# Fitting a nanobody to a Bacteroides UPF0033 protein

A tyrosine sits on a loop of the UPF0033 domain-containing protein from Bacteroides, and the starting nanobody meets it with three rings: two histidines and a tryptophan. Beside it lies a largely nonpolar helical surface, reached by the nanobody's binding loops, CDR1, CDR2 and CDR3.

Target sequence: MKTINTCEEIRYNPLVPAVAAIATAKPGESIKIIMNDSSAFSDIKAYLSEQKIGFREIYDGEKMSLEFTKHEAI

Starting nanobody: EVQLVESGGGLVQPGGSLRLSCTASGMISDYLWVGWYRQAPGNQRELAATIFLGTMYKYADSVKGRFTISRDKNTVYLQMNSLKPEDTAVYYCHLVTLDDNDELVHYWGQGTQVTVSS

Every structure and effect on binding here comes from computation, not experiment. Each trial alters the template, meaning the best design so far. Residues are numbered sequentially along each chain, not by an antibody scheme.

## His106Ile

Does the His106Ile variant hold the target more tightly? Seemingly not; its predicted grip loosens. His106 in CDR3 is one of the rings against the target's Tyr12, whereas isoleucine finds no lasting partner. A flat ring probably suits the tyrosine better than a branched chain does. The starting design remains the template.

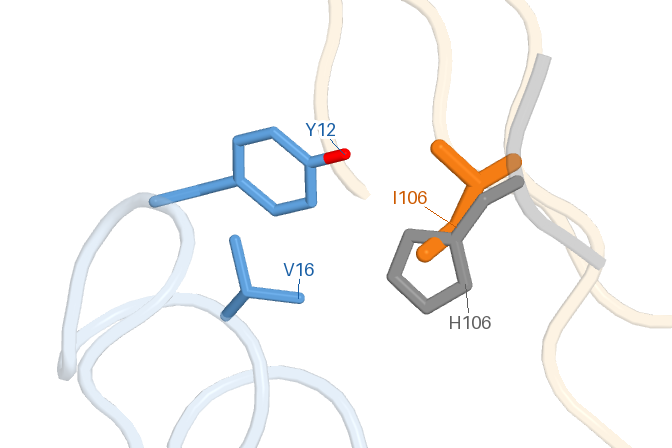
His106Ile near target Tyr12 and Val16, with the old side chain gray, the new one orange and target residues blue. In every panel, a dashed line is a polar contact in that particular model; the text goes by what most predictions agree on, which may be fewer bonds.

## Leu53Phe

Is the nanobody a worse binder after Leu53Phe? No, it is predicted to bind better. Both side chains at this CDR2 position touch target Val19, Ile22 and Tyr47, so the larger ring may simply fill that hydrophobic patch more fully. The binder's Tyr37 also gains contact with target Tyr12. Phe53 joins the template.

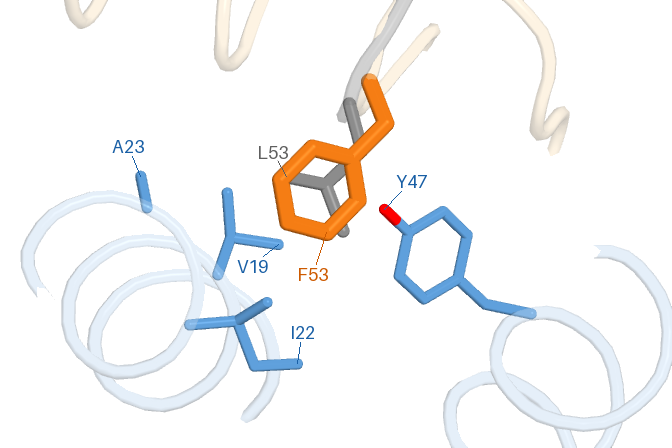
Leu53Phe beside target Val19, Ile22, Ala23 and Tyr47.

## Lys58Arg

Can you order Lys58Arg without worrying about losing binding? No, binding is expected to drop. Lys58 in CDR2 lies against target Leu15, hydrogen-bonds to Ser39 and forms a salt bridge with Asp43. Arginine preserves the packing and salt bridge but touches Ser39 without the hydrogen bond, suggesting that positive charge alone is not enough. Lysine stays.

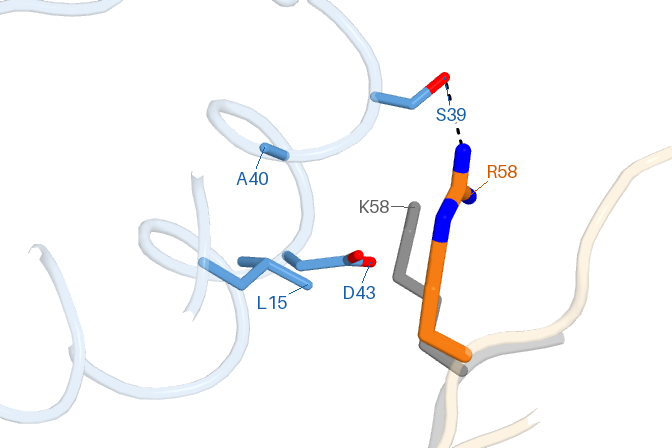
Lys58Arg with target Leu15, Ser39, Ala40 and Asp43.

## Lys58Thr and Leu98Ile

What do Lys58Thr and Leu98Ile do to binding strength? Computed strength decreases. The short, neutral threonine gives up all of lysine's partners and touches target Asn13 instead. In CDR3, Ile98 meets target Ala23, where leucine only grazed Thr24. The whole nanobody also shifts on the target, so blame is hard to assign, and neither substitution is kept.

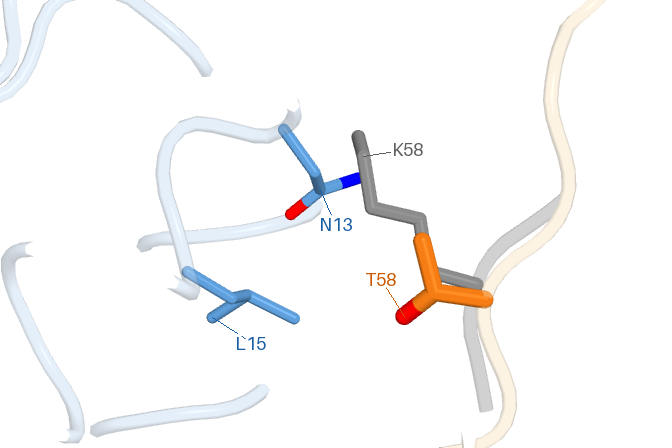
Lys58Thr near target Asn13 and Leu15, with the old binder overlaid on the new pose.

## Leu104Ser

How does Leu104Ser affect the bound state? Its modelled stability is about the same. Leu104 in CDR3 rests on target Ala20, while serine just brushes Ala20 and Thr24, and the binder's His94 picks up target Val16. The leucine's packing seems modest enough to spare, but with no clear gain the template is unchanged.

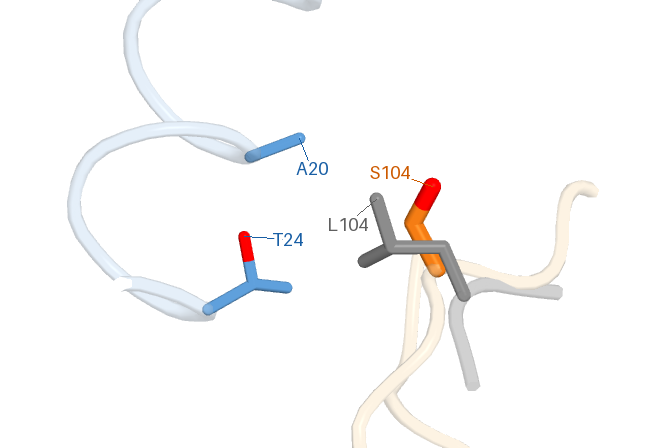
Leu104Ser beside target Ala20 and Thr24.

## Val96Met and Leu98Trp

After Val96Met and Leu98Trp, how well does the nanobody bind? Better than before, the prediction says. Val96 hardly reached target Val16, but the longer methionine lies across Val16, Val19 and Ala20. Trp98 covers target Ala23 and Thr24, replacing a glancing touch.

Small side chains on this helix plausibly leave room for bulkier CDR3 partners. Both substitutions enter the template, and their contributions cannot be separated.

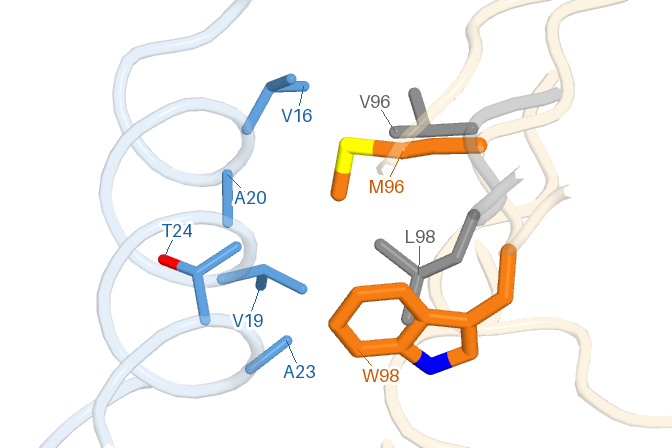
Val96Met and Leu98Trp along target Val16, Val19, Ala20, Ala23 and Thr24.

## Leu32Phe and His106Ile

Do Leu32Phe and His106Ile tighten the hold? Seemingly not; the predicted grip loosens greatly. In CDR1, Phe32 adds target Val19 and Ala20 to leucine's contact with Ala23. However, binder positions 106 and 94 both lose target Tyr12, while Met96 loses target Val19 and Trp98 loses Thr24. The gains, including a hydrogen bond from Trp98 to the target's backbone, apparently cannot compensate. The pair is dropped.

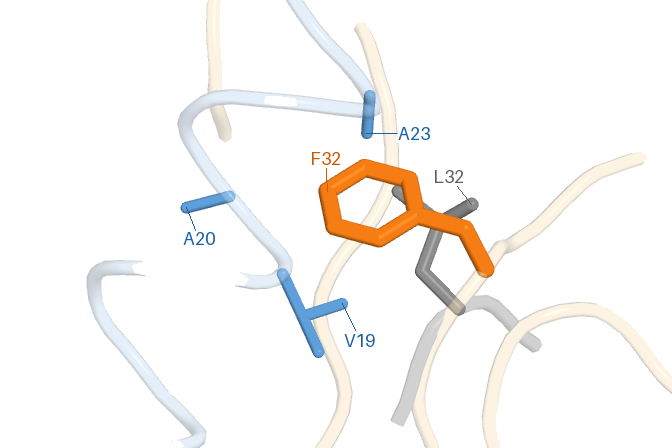
Leu32Phe with target Val19, Ala20 and Ala23.

## Phe53Val and His94Asp

Is the binder worse than the template after Phe53Val and His94Asp? Yes, its computed binding is weaker. Valine retains target Val19 and Tyr47 but no longer reaches Ile22. In CDR3, aspartate loses histidine's contacts with target Tyr12 and Val16, and its charge may be unwelcome by that mostly nonpolar surface. Either change could be responsible, and neither is retained.

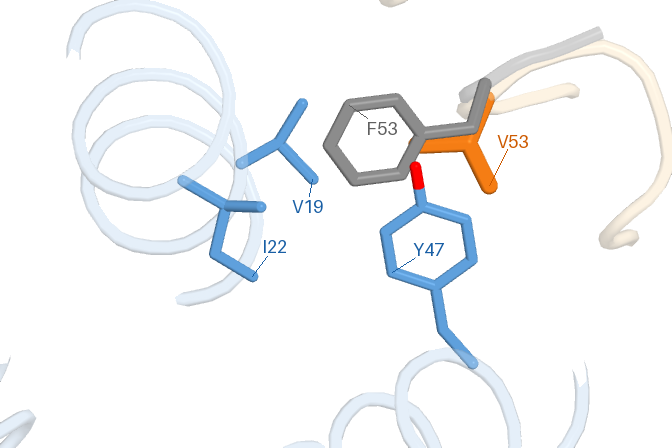
Phe53Val beside target Val19, Ile22 and Tyr47.

## Phe53Ala and Met96Val

Can you make Phe53Ala and Met96Val without sacrificing binding? No, binding is predicted to fall sharply. Ala53 keeps only target Tyr47, losing Val19 and Ile22, and Val96 returns to skimming target Val16. Shrinking both side chains probably leaves too much hydrophobic surface uncovered. The template keeps Phe53 and Met96.

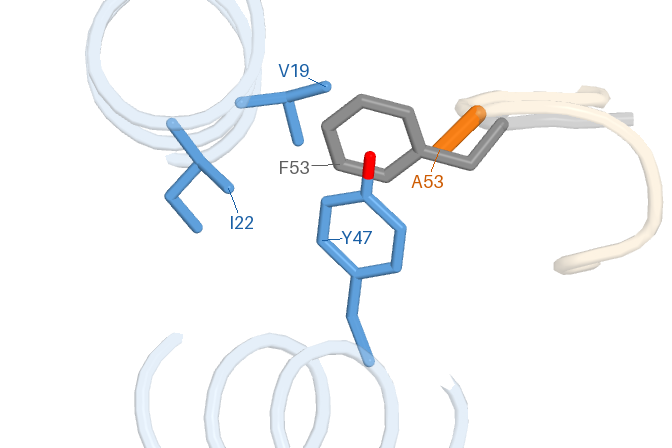
Phe53Ala with target Val19, Ile22 and Tyr47.

## Phe52Leu

What is the impact of Phe52Leu on binding strength? Predicted strength decreases. Phe52 in CDR2 spans target Leu15 and Val19, while leucine reaches only Val19. Nearby, the binder's Thr55 loses a hydrogen bond to target Glu50, and Met56 loses target Ala46. The ring may help seat the whole loop, and leucine is not adopted.

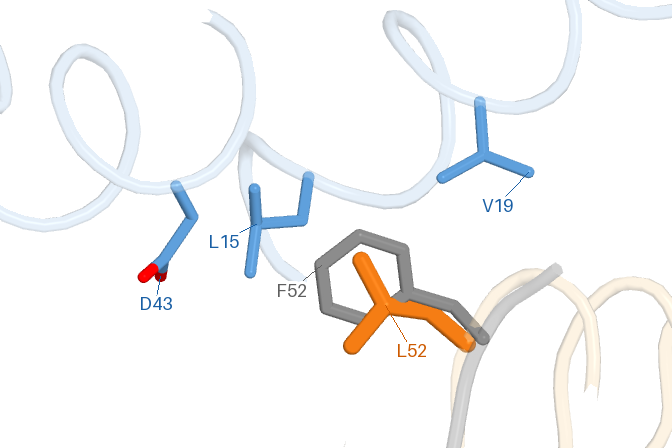
Phe52Leu near target Leu15, Val19 and Asp43.

## Trp33Leu and Phe52Trp

How do Trp33Leu and Phe52Trp affect the bound state? It is predicted to be stabilised. Trp52 keeps target Leu15 and Val19 and extends to Asp43, Ile44 and Tyr47, bridging two helical stretches. In CDR1, Leu33 touches target Val16 and Val19, where tryptophan touched Leu15 and Val16. The binder's Tyr37 also regains a hydrogen bond to the backbone of target Asn13.

The smaller residue at 33 may make room for the larger one at 52, though neither is tested alone. Both join the template.

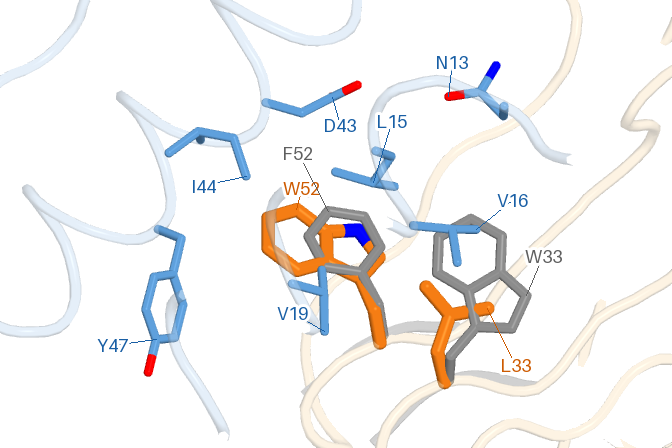
Trp33Leu and Phe52Trp among target Leu15, Val16, Val19, Asp43, Ile44 and Tyr47.

## Lys58Tyr

After Lys58Tyr, how well does the nanobody bind? Less well than before, by prediction. Tyrosine still leans on target Leu15, but the hydrogen bond to Ser39 and the salt bridge to Asp43 disappear. A neutral ring seems a poor match for this polar corner, so lysine stays.

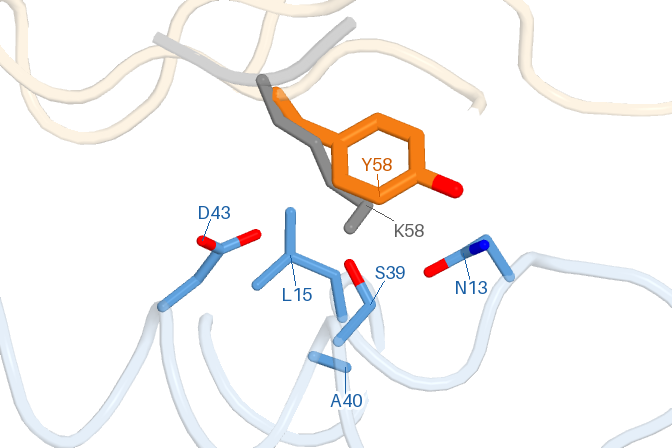
Lys58Tyr near target Asn13, Leu15, Ser39 and Asp43.

## Met56Gly

Does the Met56Gly variant hold on more tightly? Seemingly not; its modelled grip is far looser. Met56 in CDR2 lies against target Ala46 and Tyr47, and glycine has no side chain to replace that packing. It may also make the loop floppier. Farther away, the binder's His94 loses target Tyr12 and Val16. Methionine is retained.

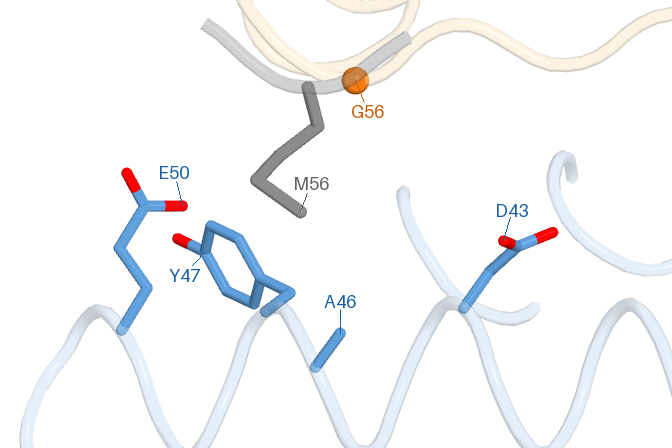
Met56Gly beside target Asp43, Ala46, Tyr47 and Glu50.

## Leu32Phe

Is the binder worse with Leu32Phe alone? Yes, it is expected to bind less well. This time phenylalanine touches only target Ala23, just as leucine does. Elsewhere, the binder's Leu47 loses target Asn13 and His94 loses target Tyr12. The extra bulk may disturb how the nanobody sits, though the local contacts do not explain the loss. Leu32 remains.

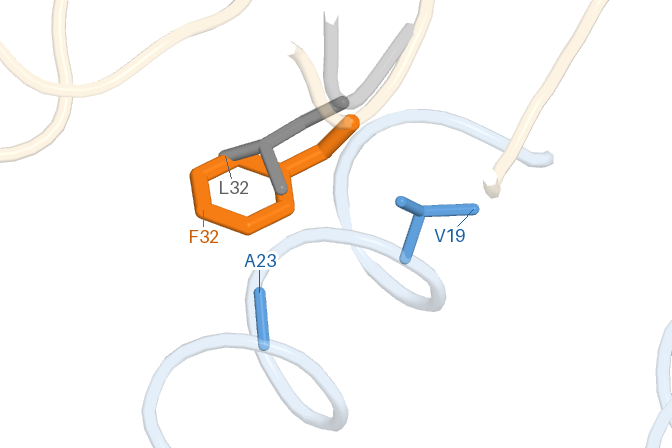
Leu32Phe near target Val19 and Ala23.

## Trp52Lys and Phe53Leu

Can you order Trp52Lys with Phe53Leu and count on keeping binding? No, a large drop is predicted. Of tryptophan's partners, Lys52 keeps only target Tyr47. Leu53 makes no stable contact, giving up target Val19, Ile22, Ala23 and Tyr47, and the nanobody changes position. Removing both rings while bringing a charge to a hydrophobic patch probably undermines the core of the interface. Both substitutions are discarded.

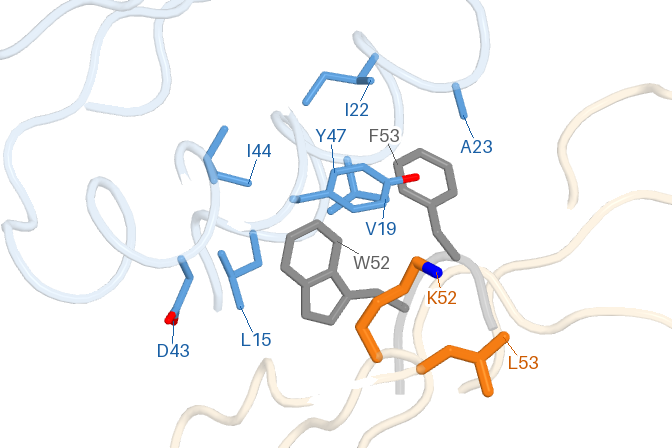
Trp52Lys and Phe53Leu among target Leu15, Val19, Ile22, Ala23, Asp43, Ile44 and Tyr47.

## His94Met

What does His94Met do to binding strength? Computed strength decreases. Methionine touches target Tyr12 and Val16, as histidine does, while the binder's Met96 gains target Val16 and Phe53 loses target Ala23. These contacts offer no clear explanation, though a ring may fit the tyrosine better. His94 stays.

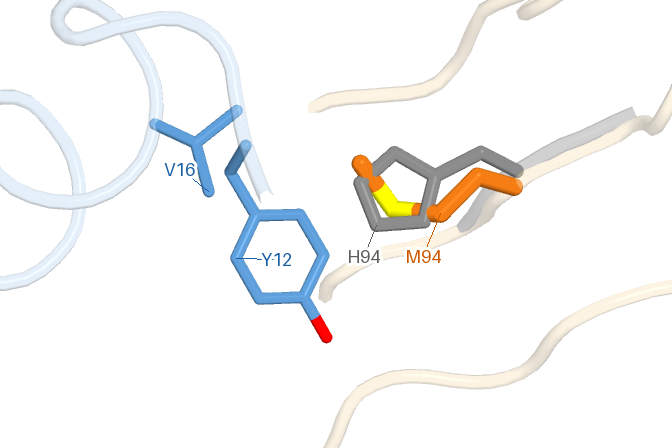
His94Met beside target Tyr12 and Val16.

## What this target wants from a binder

The best design carries Trp33Leu, Phe52Trp, Leu53Phe, Val96Met and Leu98Trp. It is predicted to bind far better than the starting nanobody, with a confidently modelled interface.

Final sequence: EVQLVESGGGLVQPGGSLRLSCTASGMISDYLLVGWYRQAPGNQRELAATIWFGTMYKYADSVKGRFTISRDKNTVYLQMNSLKPEDTAVYYCHLMTWDDNDELVHYWGQGTQVTVSS

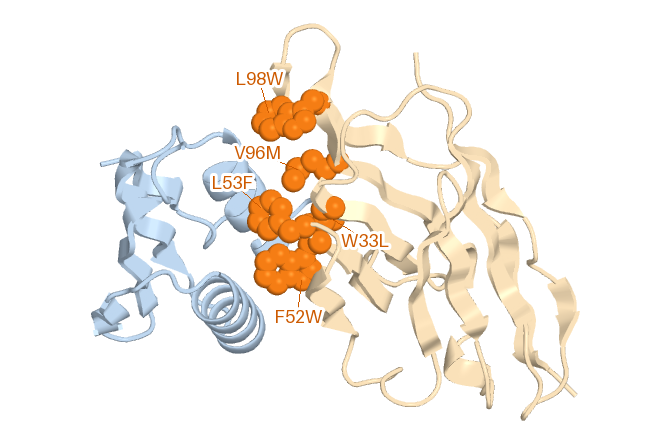
The final complex, with the target pale blue, the binder pale orange and side chains that differ from the start as orange spheres.

The predictions favor large hydrophobic side chains over the target's helices. In CDR2, Trp52 (introduced with Leu33) and Phe53 cover the surface around target Val19 and Tyr47, while Met56 lies on target Ala46 and Tyr47. In CDR3, Met96 and Trp98 together cover the helix face from target Val19 to Thr24, and position 104 tolerates serine.

At the edges, the predictions favor specific partners. Lys58 serves both target Ser39 and Asp43, and no replacement tried keeps its hydrogen bond. Histidines at binder positions 94 and 106 are preferred around target Tyr12.

The predictions argue against shrinking binder positions 52, 53 or 56, and against adding bulk indiscriminately, since leucine outperforms phenylalanine at 32. Charges at 52 and 94 also look unfavorable, although each appears only alongside another substitution.